# Designing a minibinder against a DUF6378 domain-containing protein

The target, a DUF6378 domain-containing protein from Humphriesvirinae: MNILQSPIDNAPAILQEASRCIAARAHERDKESERSMSRCVAAFNAMYDLNLTEEQGWMFMVFLKAARASGGAFKLDDYVDGSAYFALAGEAAIPHPQMKLSLSTSELVKKHMEHFGIPASKEQI

The starting binder, 76 residues long: SEERRRRGREFVRALNEAYAALRSGDLRLLHEASTNFARAFGRLFFTPEEAEELVESLLAGEDFADAMRRIARERQ

In silico complex, binder last:
Amino acid sequence: MNILQSPIDNAPAILQEASRCIAARAHERDKESERSMSRCVAAFNAMYDLNLTEEQGWMFMVFLKAARASGGAFKLDDYVDGSAYFALAGEAAIPHPQMKLSLSTSELVKKHMEHFGIPASKEQI
Amino acid sequence: SEERRRRGREFVRALNEAYAALRSGDLRLLHEASTNFARAFGRLFFTPEEAEELVESLLAGEDFADAMRRIARERQ
Repeated sequence: MNILQSPIDNAPAILQEASRCIAARAHERDKESERSMSRCVAAFNAMYDLNLTEEQGWMFMVFLKAARASGGAFKLDDYVDGSAYFALAGEAAIPHPQMKLSLSTSELVKKHMEHFGIPASKEQI
Repeated sequence: SEERRRRGREFVRALNEAYAALRSGDLRLLHEASTNFARAFGRLFFTPEEAEELVESLLAGEDFADAMRRIARERQ
């Protein structure tokens, strides 16, 4: 485990932690997580007659973290999570779909969608 | 409905403005655009007053999904 992990107090350390979060979830929940973001975006598109891409779904999460980070008390996780979401957005944006899946896939998608509590049901309200 | 489609278009505009703000490198602009984005998102589900409550909760440091669930529960 990471019991000897240095304090996260610089940009490389933040990026390393974001990478670790993505990698730690890679091993078993990848396929479910990937399909979860795609399903969430598809549900929003159908509900609101939109054409959002999976990249835009991840950027949605980036912008929420940016808004929260600017307004509230300091929380390091906002920047760790924002970095992870932005990396996932970049992965989704790669022009060739097969290249999109060539590395670790979107391992944290399912966890983060459930974290918002929105994508699970289209008729929640 | 036409109102739902209008709110969807406003949401996409807010998303695109947040993208532009991010590319600008101007942190004040990014904060403003991201806050407007959160407001536009809240207006997809809630009244304008509830959407403002959602934004205020986000800026006060409450988890966005928790705030969404709480406000949804309050309106029943």

The site is largely helical and hydrophobic. The binder's first two helices cover target Phe44, Tyr48, Phe60 and Phe63, while its third lies by target Arg68, Gly71 and Gly72. All structures and effects here come from computation, not experiment. Each design mutates the parent, meaning the best binder so far.

## L22N and F37Y

After L22N and F37Y, the binder likely binds more loosely, and it has no reliable modelled position. In the parent, binder Leu22 touches target Phe63 and Phe86, and binder Phe37 touches target Phe60 and Phe63. Both mutations add polar groups to this aromatic patch, and either could be responsible.

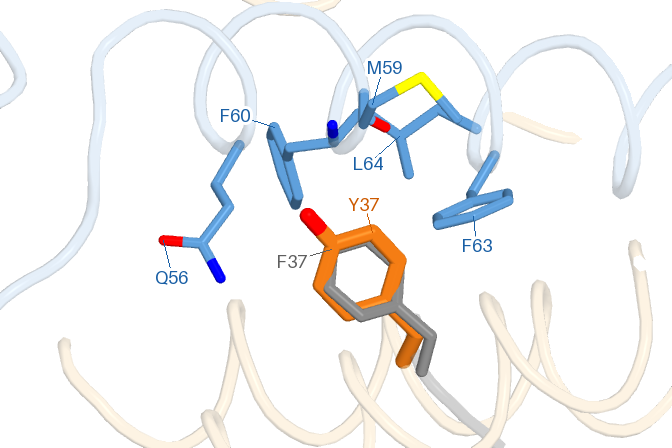
F37Y near target Phe60 and Phe63, with the old side chain gray, the new one orange and target residues blue. In every panel, a dashed line is a polar contact in that particular model; the text goes by what most predictions agree on, which may be fewer bonds.

## S34Q and L58D

Swapped into the parent, S34Q and L58D are predicted to impair binding, leaving the docking uncertain. Binder Ser34 fits against target Phe63, Ala66 and Ala67, where glutamine may be too long. Aspartate at binder position 58 could in principle pair with target Arg68, but it gives up leucine's nonpolar contact there.

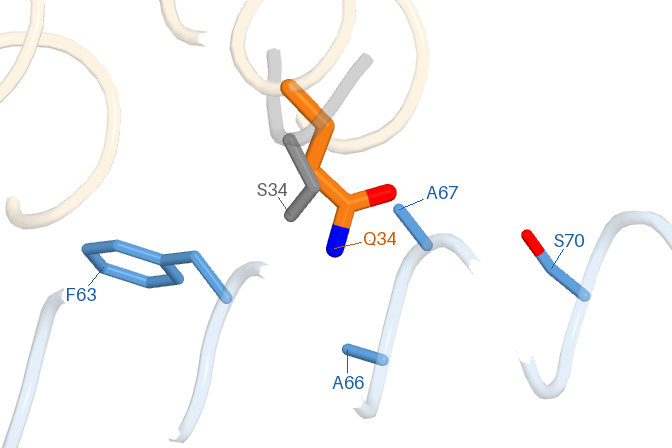
S34Q beside target Phe63, Ala66, Ala67 and Ser70.

## L15I, F41I, F45L and L59V

These four mutations seem to diminish predicted affinity, and no clear complex emerges. Binder Leu15 originally meets target Gln56 and Phe63, binder Phe41 meets target Phe44 and Phe60, and binder Leu59 meets target Gly71; binder Phe45 is peripheral. Every replacement remains hydrophobic, so altered shape or lost volume is a plausible cause.

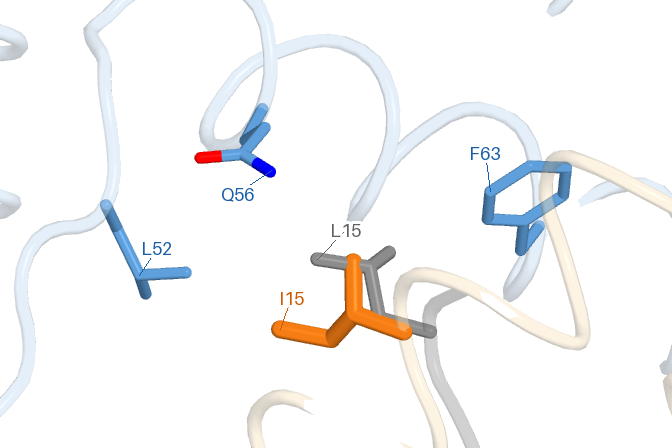
L15I overlaid on the parent's pose, near target Leu52, Gln56 and Phe63.

## R69Q and R75E

Modelling R69Q and R75E suggests poorer binding, with no dependable placement. Neither arginine, both on the binder's fourth helix, keeps steady contact with the target, so contacts do not explain this result.

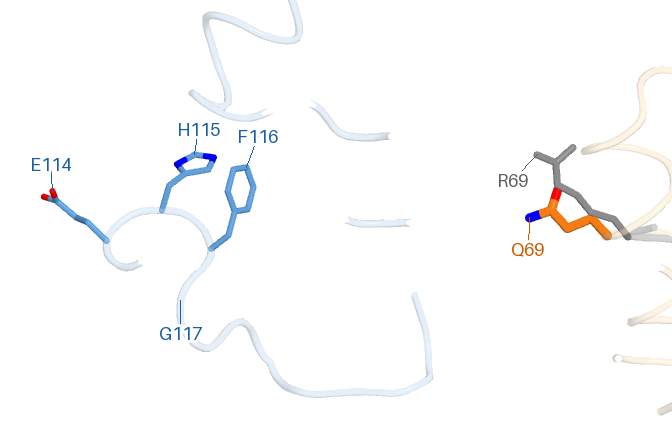
R69Q with target Glu114, His115, Phe116 and Gly117.

## F41E and F64A

The F41E and F64A variant is predicted to associate less readily than the parent, and its arrangement is unresolved. Glutamate puts a charge where binder Phe41 meets target Phe44 and Phe60, while alanine removes the binder ring lying against target Leu64. Both probably sacrifice hydrophobic packing.

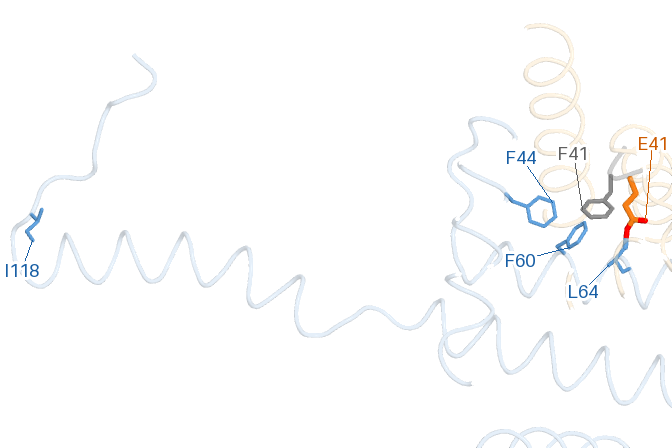
F41E near target Phe44, Phe60 and Leu64.

## L44Q and L59F

After L44Q and L59F, binding is expected to loosen, and the model cannot place the binder convincingly. Binder Leu44 rests on target Tyr48, a nonpolar contact that glutamine may make less well. Binder Leu59 sits by target Gly71 and forms a backbone hydrogen bond with Gly72, a close approach that a rigid ring might disturb.

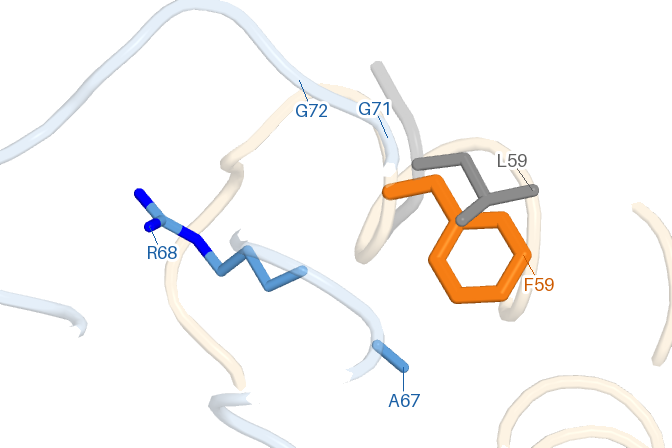
L59F overlaid on the parent's pose, beside target Ala67, Arg68, Gly71 and Gly72.

## A18K and L59K

Introducing A18K and L59K impairs predicted binding, again without a settled complex. Binder Ala18 faces target Phe63, and binder Leu59 faces target Gly71. Long, charged lysines may be costly to bury in either place.

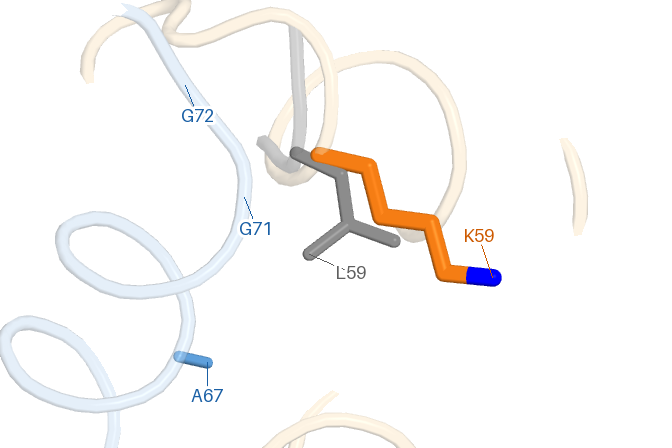
L59K overlaid on the parent's pose, by target Ala67, Gly71 and Gly72.

## L22F and L58Y

L22F and L58Y seem to enhance predicted affinity greatly, and this design becomes the parent. Binder Phe22 keeps leucine's partners, target Phe63 and Phe86. Binder Tyr58 retains the contact with target Arg68, adds a backbone hydrogen bond to it, packs against Leu64, and hydrogen-bonds to the backbone of target Leu64 and Lys65. Tyrosine may suit this spot because it offers both a broad ring and a hydroxyl.

Elsewhere, binder His31 gains a hydrogen bond to target Ser70, and binder Ser34 gains one to the backbone of target Ala67.

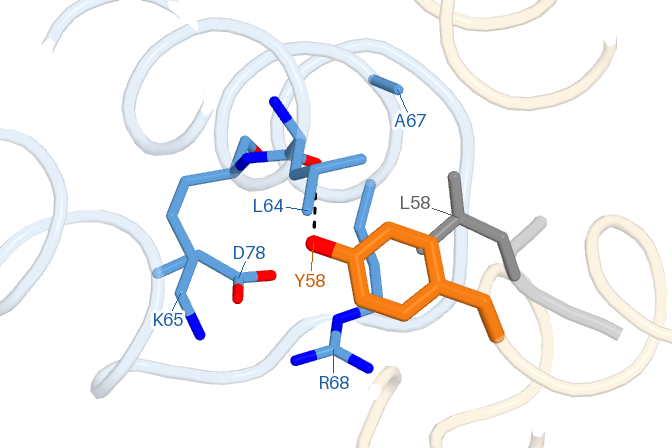
L58Y among target Leu64, Lys65, Ala67, Arg68 and Asp78.

## L30W and Y58W

Modelling L30W and Y58W suggests much poorer binding. Binder Trp30 extends leucine's contact with target Ala66 to Phe63 and Ala67. Binder Trp58 still covers target Leu64 and Arg68, but tyrosine's hydrogen bonds disappear, as does a salt bridge from binder Arg5 to target Asp49. Extra bulk apparently cannot compensate.

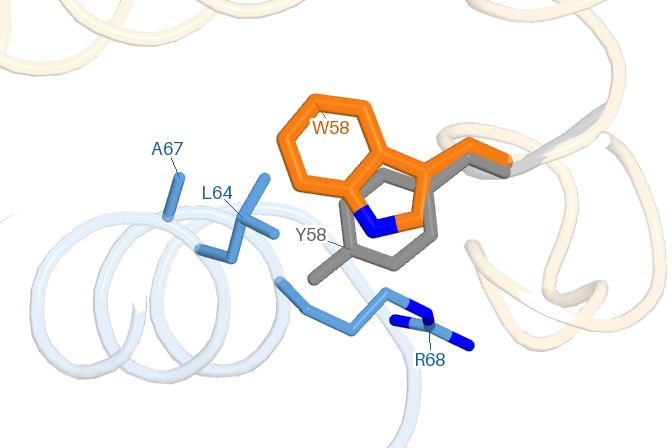
Y58W by target Leu64, Ala67 and Arg68, with the parent overlaid on the new pose.

## L15E and S34K

The L15E and S34K variant is predicted to associate far less readily, with no trustworthy binding geometry. Binder Leu15 and Ser34 both border target Phe63, so the pair brings charges to a hydrophobic ring. Lysine may also disrupt serine's short hydrogen bond to the backbone of target Ala67.

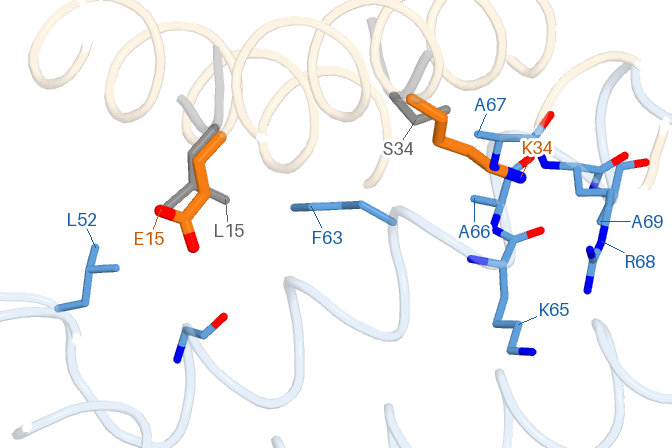
L15E and S34K overlaid on the parent's pose, near target Gln56, Phe63, Ala66 and Ala67.

## A18W and Y58E

After A18W and Y58E, the binder likely binds much more loosely, and its modelled position is doubtful. Tryptophan may crowd the space between binder position 18 and target Phe63. Glutamate at binder position 58 has neither tyrosine's ring nor its hydroxyl donor, and the nearby target Arg68 does not appear to rescue it.

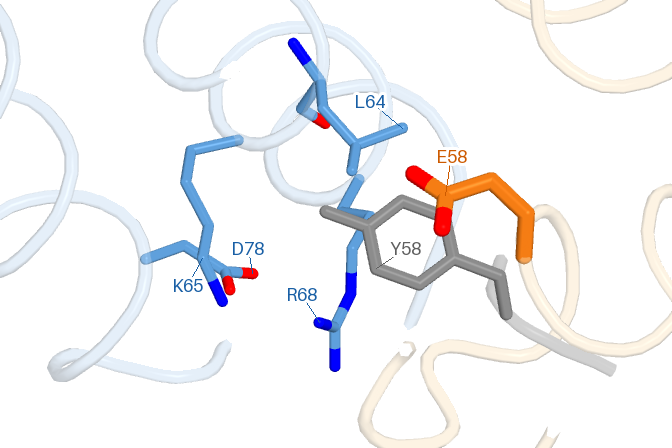
Y58E near target Leu64, Lys65, Arg68 and Asp78.

## G8P and A18G

Swapped into the parent, G8P and A18G leave predicted binding about the same and are not retained. Binder Pro8 presses on target Tyr48, which glycine only grazes, while binder Gly18 nearly loses alanine's contact with target Phe63. Binder Arg4 and Arg5 lose interactions with target Met47, Tyr48 and Asp49. Gains and losses may cancel, or these contacts may matter little.

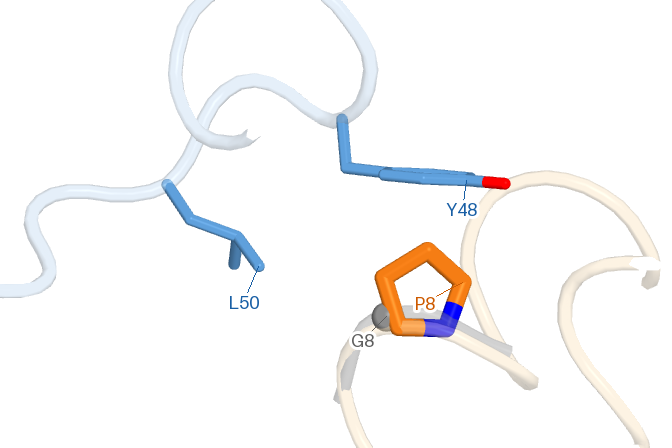
G8P beside target Tyr48 and Leu50, with the parent overlaid on the new pose.

## V12L and F37N

V12L and F37N seem to enhance predicted affinity, and both carry forward. Binder Leu12, like valine, touches target Leu50. Binder Asn37 keeps the contact with target Phe60 but gives up Phe63, while binder Leu15 now reaches target Phe60. A smaller residue at 37 may let its neighbours settle, though the longer Leu12 could equally explain the gain.

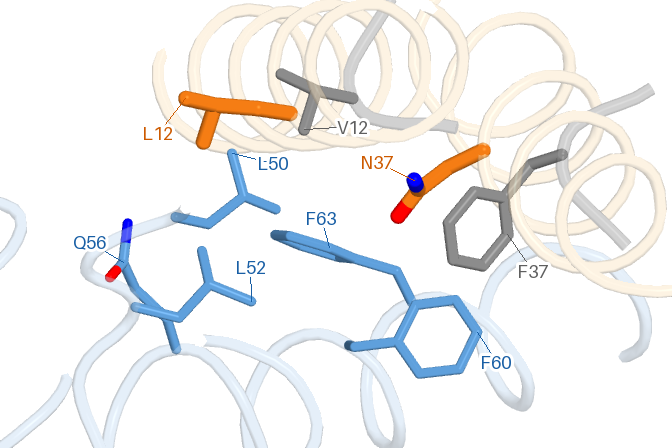
F37N and V12L with target Leu50, Phe60 and Phe63.

## R4P and F22L

Modelling R4P and F22L suggests essentially unchanged binding, so the parent stays. Binder Pro4 loses arginine's hydrogen bond to the backbone of target Met47 and only brushes Met47 and Tyr48. Binder Leu22 keeps target Phe63 but drops Phe86, Phe116 and Ile118. That this reversal is tolerated hints that Tyr58 drove the earlier gain, although no design isolates it.

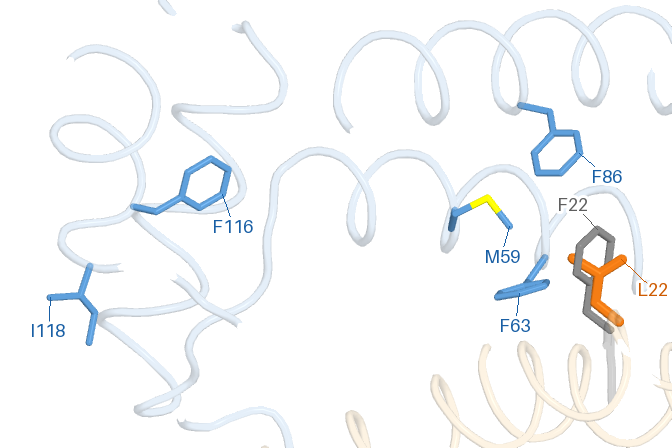
F22L near target Phe63, Phe86, Phe116 and Ile118.

## S34L and F41W

The S34L and F41W variant is predicted to associate far less readily. Binder Leu34 adds contact with target Ala66 but loses serine's hydrogen bond to the Ala67 backbone. Binder Trp41 keeps phenylalanine's partners, target Phe44 and Phe60. Binder residues 19, 22 and 30 all lose interactions, suggesting that added bulk shifts the helices.

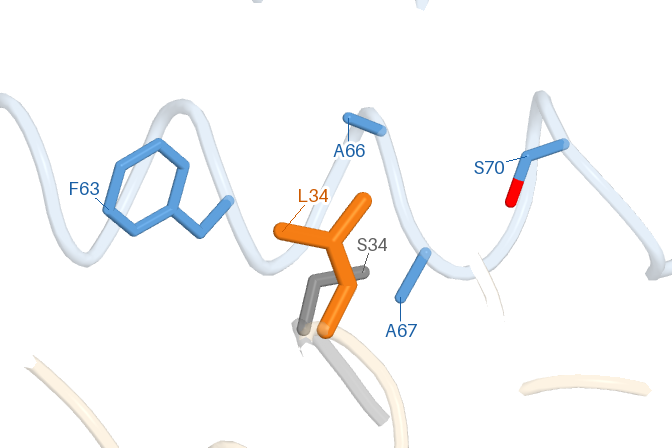
S34L against target Phe63, Ala66, Ala67 and Ser70.

## L15M and Y19Q

After L15M and Y19Q, the binder likely binds as before, and neither is kept. Flexible, nonpolar binder Met15 preserves contacts with target Phe60 and Phe63 and adds Leu52. Binder Gln19 touches only target Phe63, giving up tyrosine's wider packing and its hydrogen bond to target Glu55. Those interactions seem dispensable, unless methionine offsets their loss.

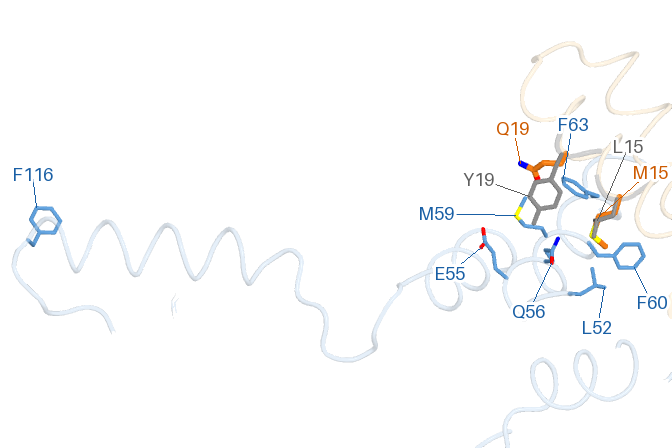
L15M and Y19Q with target Leu52, Glu55, Phe60 and Phe63.

## F22V and L59Y

Introducing F22V and L59Y impairs predicted binding. Binder Val22 retains only target Phe63, and binder Tyr59 touches target Ala67 and Arg68 just as leucine does. Since Leu22 is tolerated with the same reduced contact, the cause may be valine's branched shape or tyrosine's bulk. Binder hydrogen bonds to target Glu55 and Ala67 also vanish.

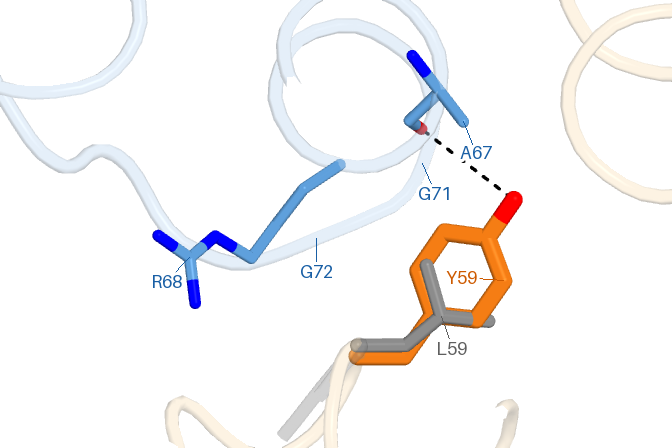
L59Y beside target Ala67, Arg68, Gly71 and Gly72.

## Y19F, L30K, S34A and F64Y

These four mutations seem to diminish predicted affinity sharply. Binder Phe19 and Ala34 lack the hydroxyls that bond to target Glu55 and the Ala67 backbone. Binder Lys30 loses hold of target Ala66, while binder Tyr64 still meets target Leu64. Because Gln19 loses the Glu55 bond without evident cost, positions 30 and 34 are the likelier causes.

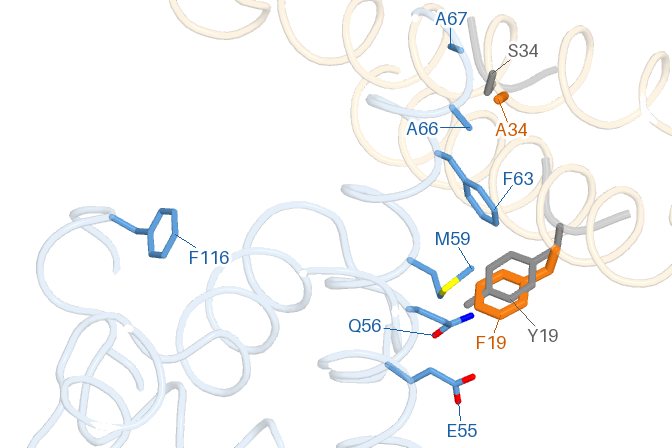
Y19F and S34A with target Glu55, Phe63, Ala66 and Ala67.

## R5F, N16Q, Y19R and L27P

Modelling R5F, N16Q, Y19R and L27P suggests better binding, and all four are kept. Binder Arg19 replaces tyrosine's hydrogen bond to target Glu55 with a salt bridge while still touching Phe63. Binder Phe5 keeps target Asp49 and adds Tyr48. Binder Gln16 loses a faint contact with target Gln56, and binder Pro27, like leucine, only skims target Ser70. The charge pair and added aromatic contact are plausible contributors, though neither is tested alone.

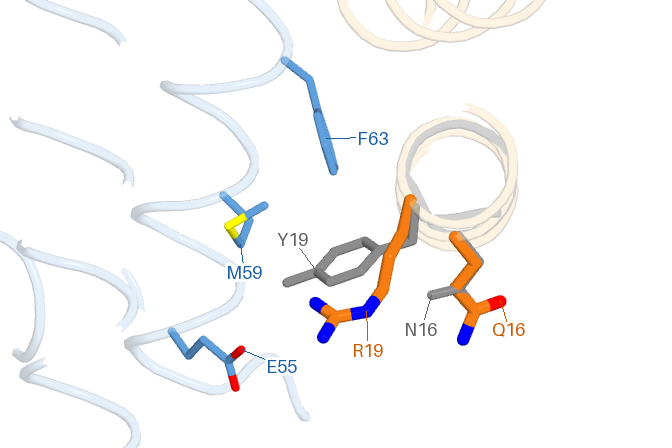
Y19R and N16Q near target Glu55, Met59 and Phe63, with the parent overlaid on the new pose.

## The best design

The best design carries R5F, V12L, N16Q, Y19R, L22F, L27P, F37N and L58Y. It has a confidently modelled interface and is predicted to bind far better than the starting binder.

Its sequence: SEERFRRGREFLRALQEARAAFRSGDPRLLHEASTNNARAFGRLFFTPEEAEELVESYLAGEDFADAMRRIARERQ

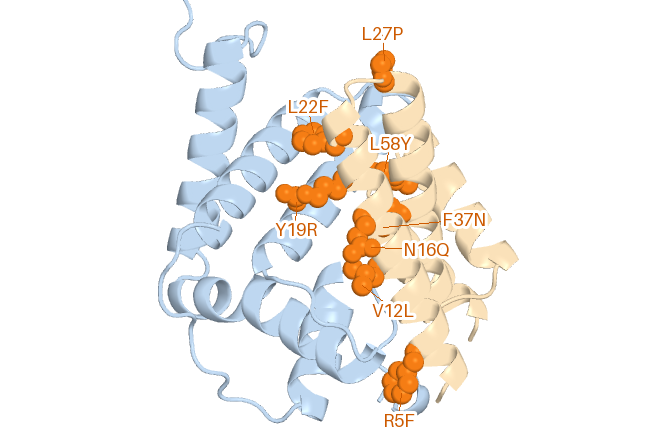
The final complex, with the target pale blue, the binder pale orange and side chains that differ from the start as orange spheres.

## What this target wants

Because mutations come in groups, preferences at single positions remain inferences. The predictions favor close hydrophobic packing over target Phe44, Phe60 and Phe63, using leucine or methionine at binder position 15, a small residue at 18, phenylalanine or leucine at 22, and phenylalanine at 41. Binder position 37 can be as small and polar as asparagine, at least alongside Leu12.

Around target residues 64 to 72, they favor binder Tyr58 and Ser34, both hydrogen-bonded to the target's backbone, with leucines at binder positions 30 and 59. At the edges, binder Arg19 complements target Glu55, and binder Phe5 covers target Tyr48.

The changes to avoid, judging from designs predicted to bind less well, are charges at binder positions 15, 30, 41 and 58, large side chains at 18 and 34, and replacements for Tyr58 or Leu59. Tryptophan appears only in much weaker predictions, which suggests that fit matters more here than size.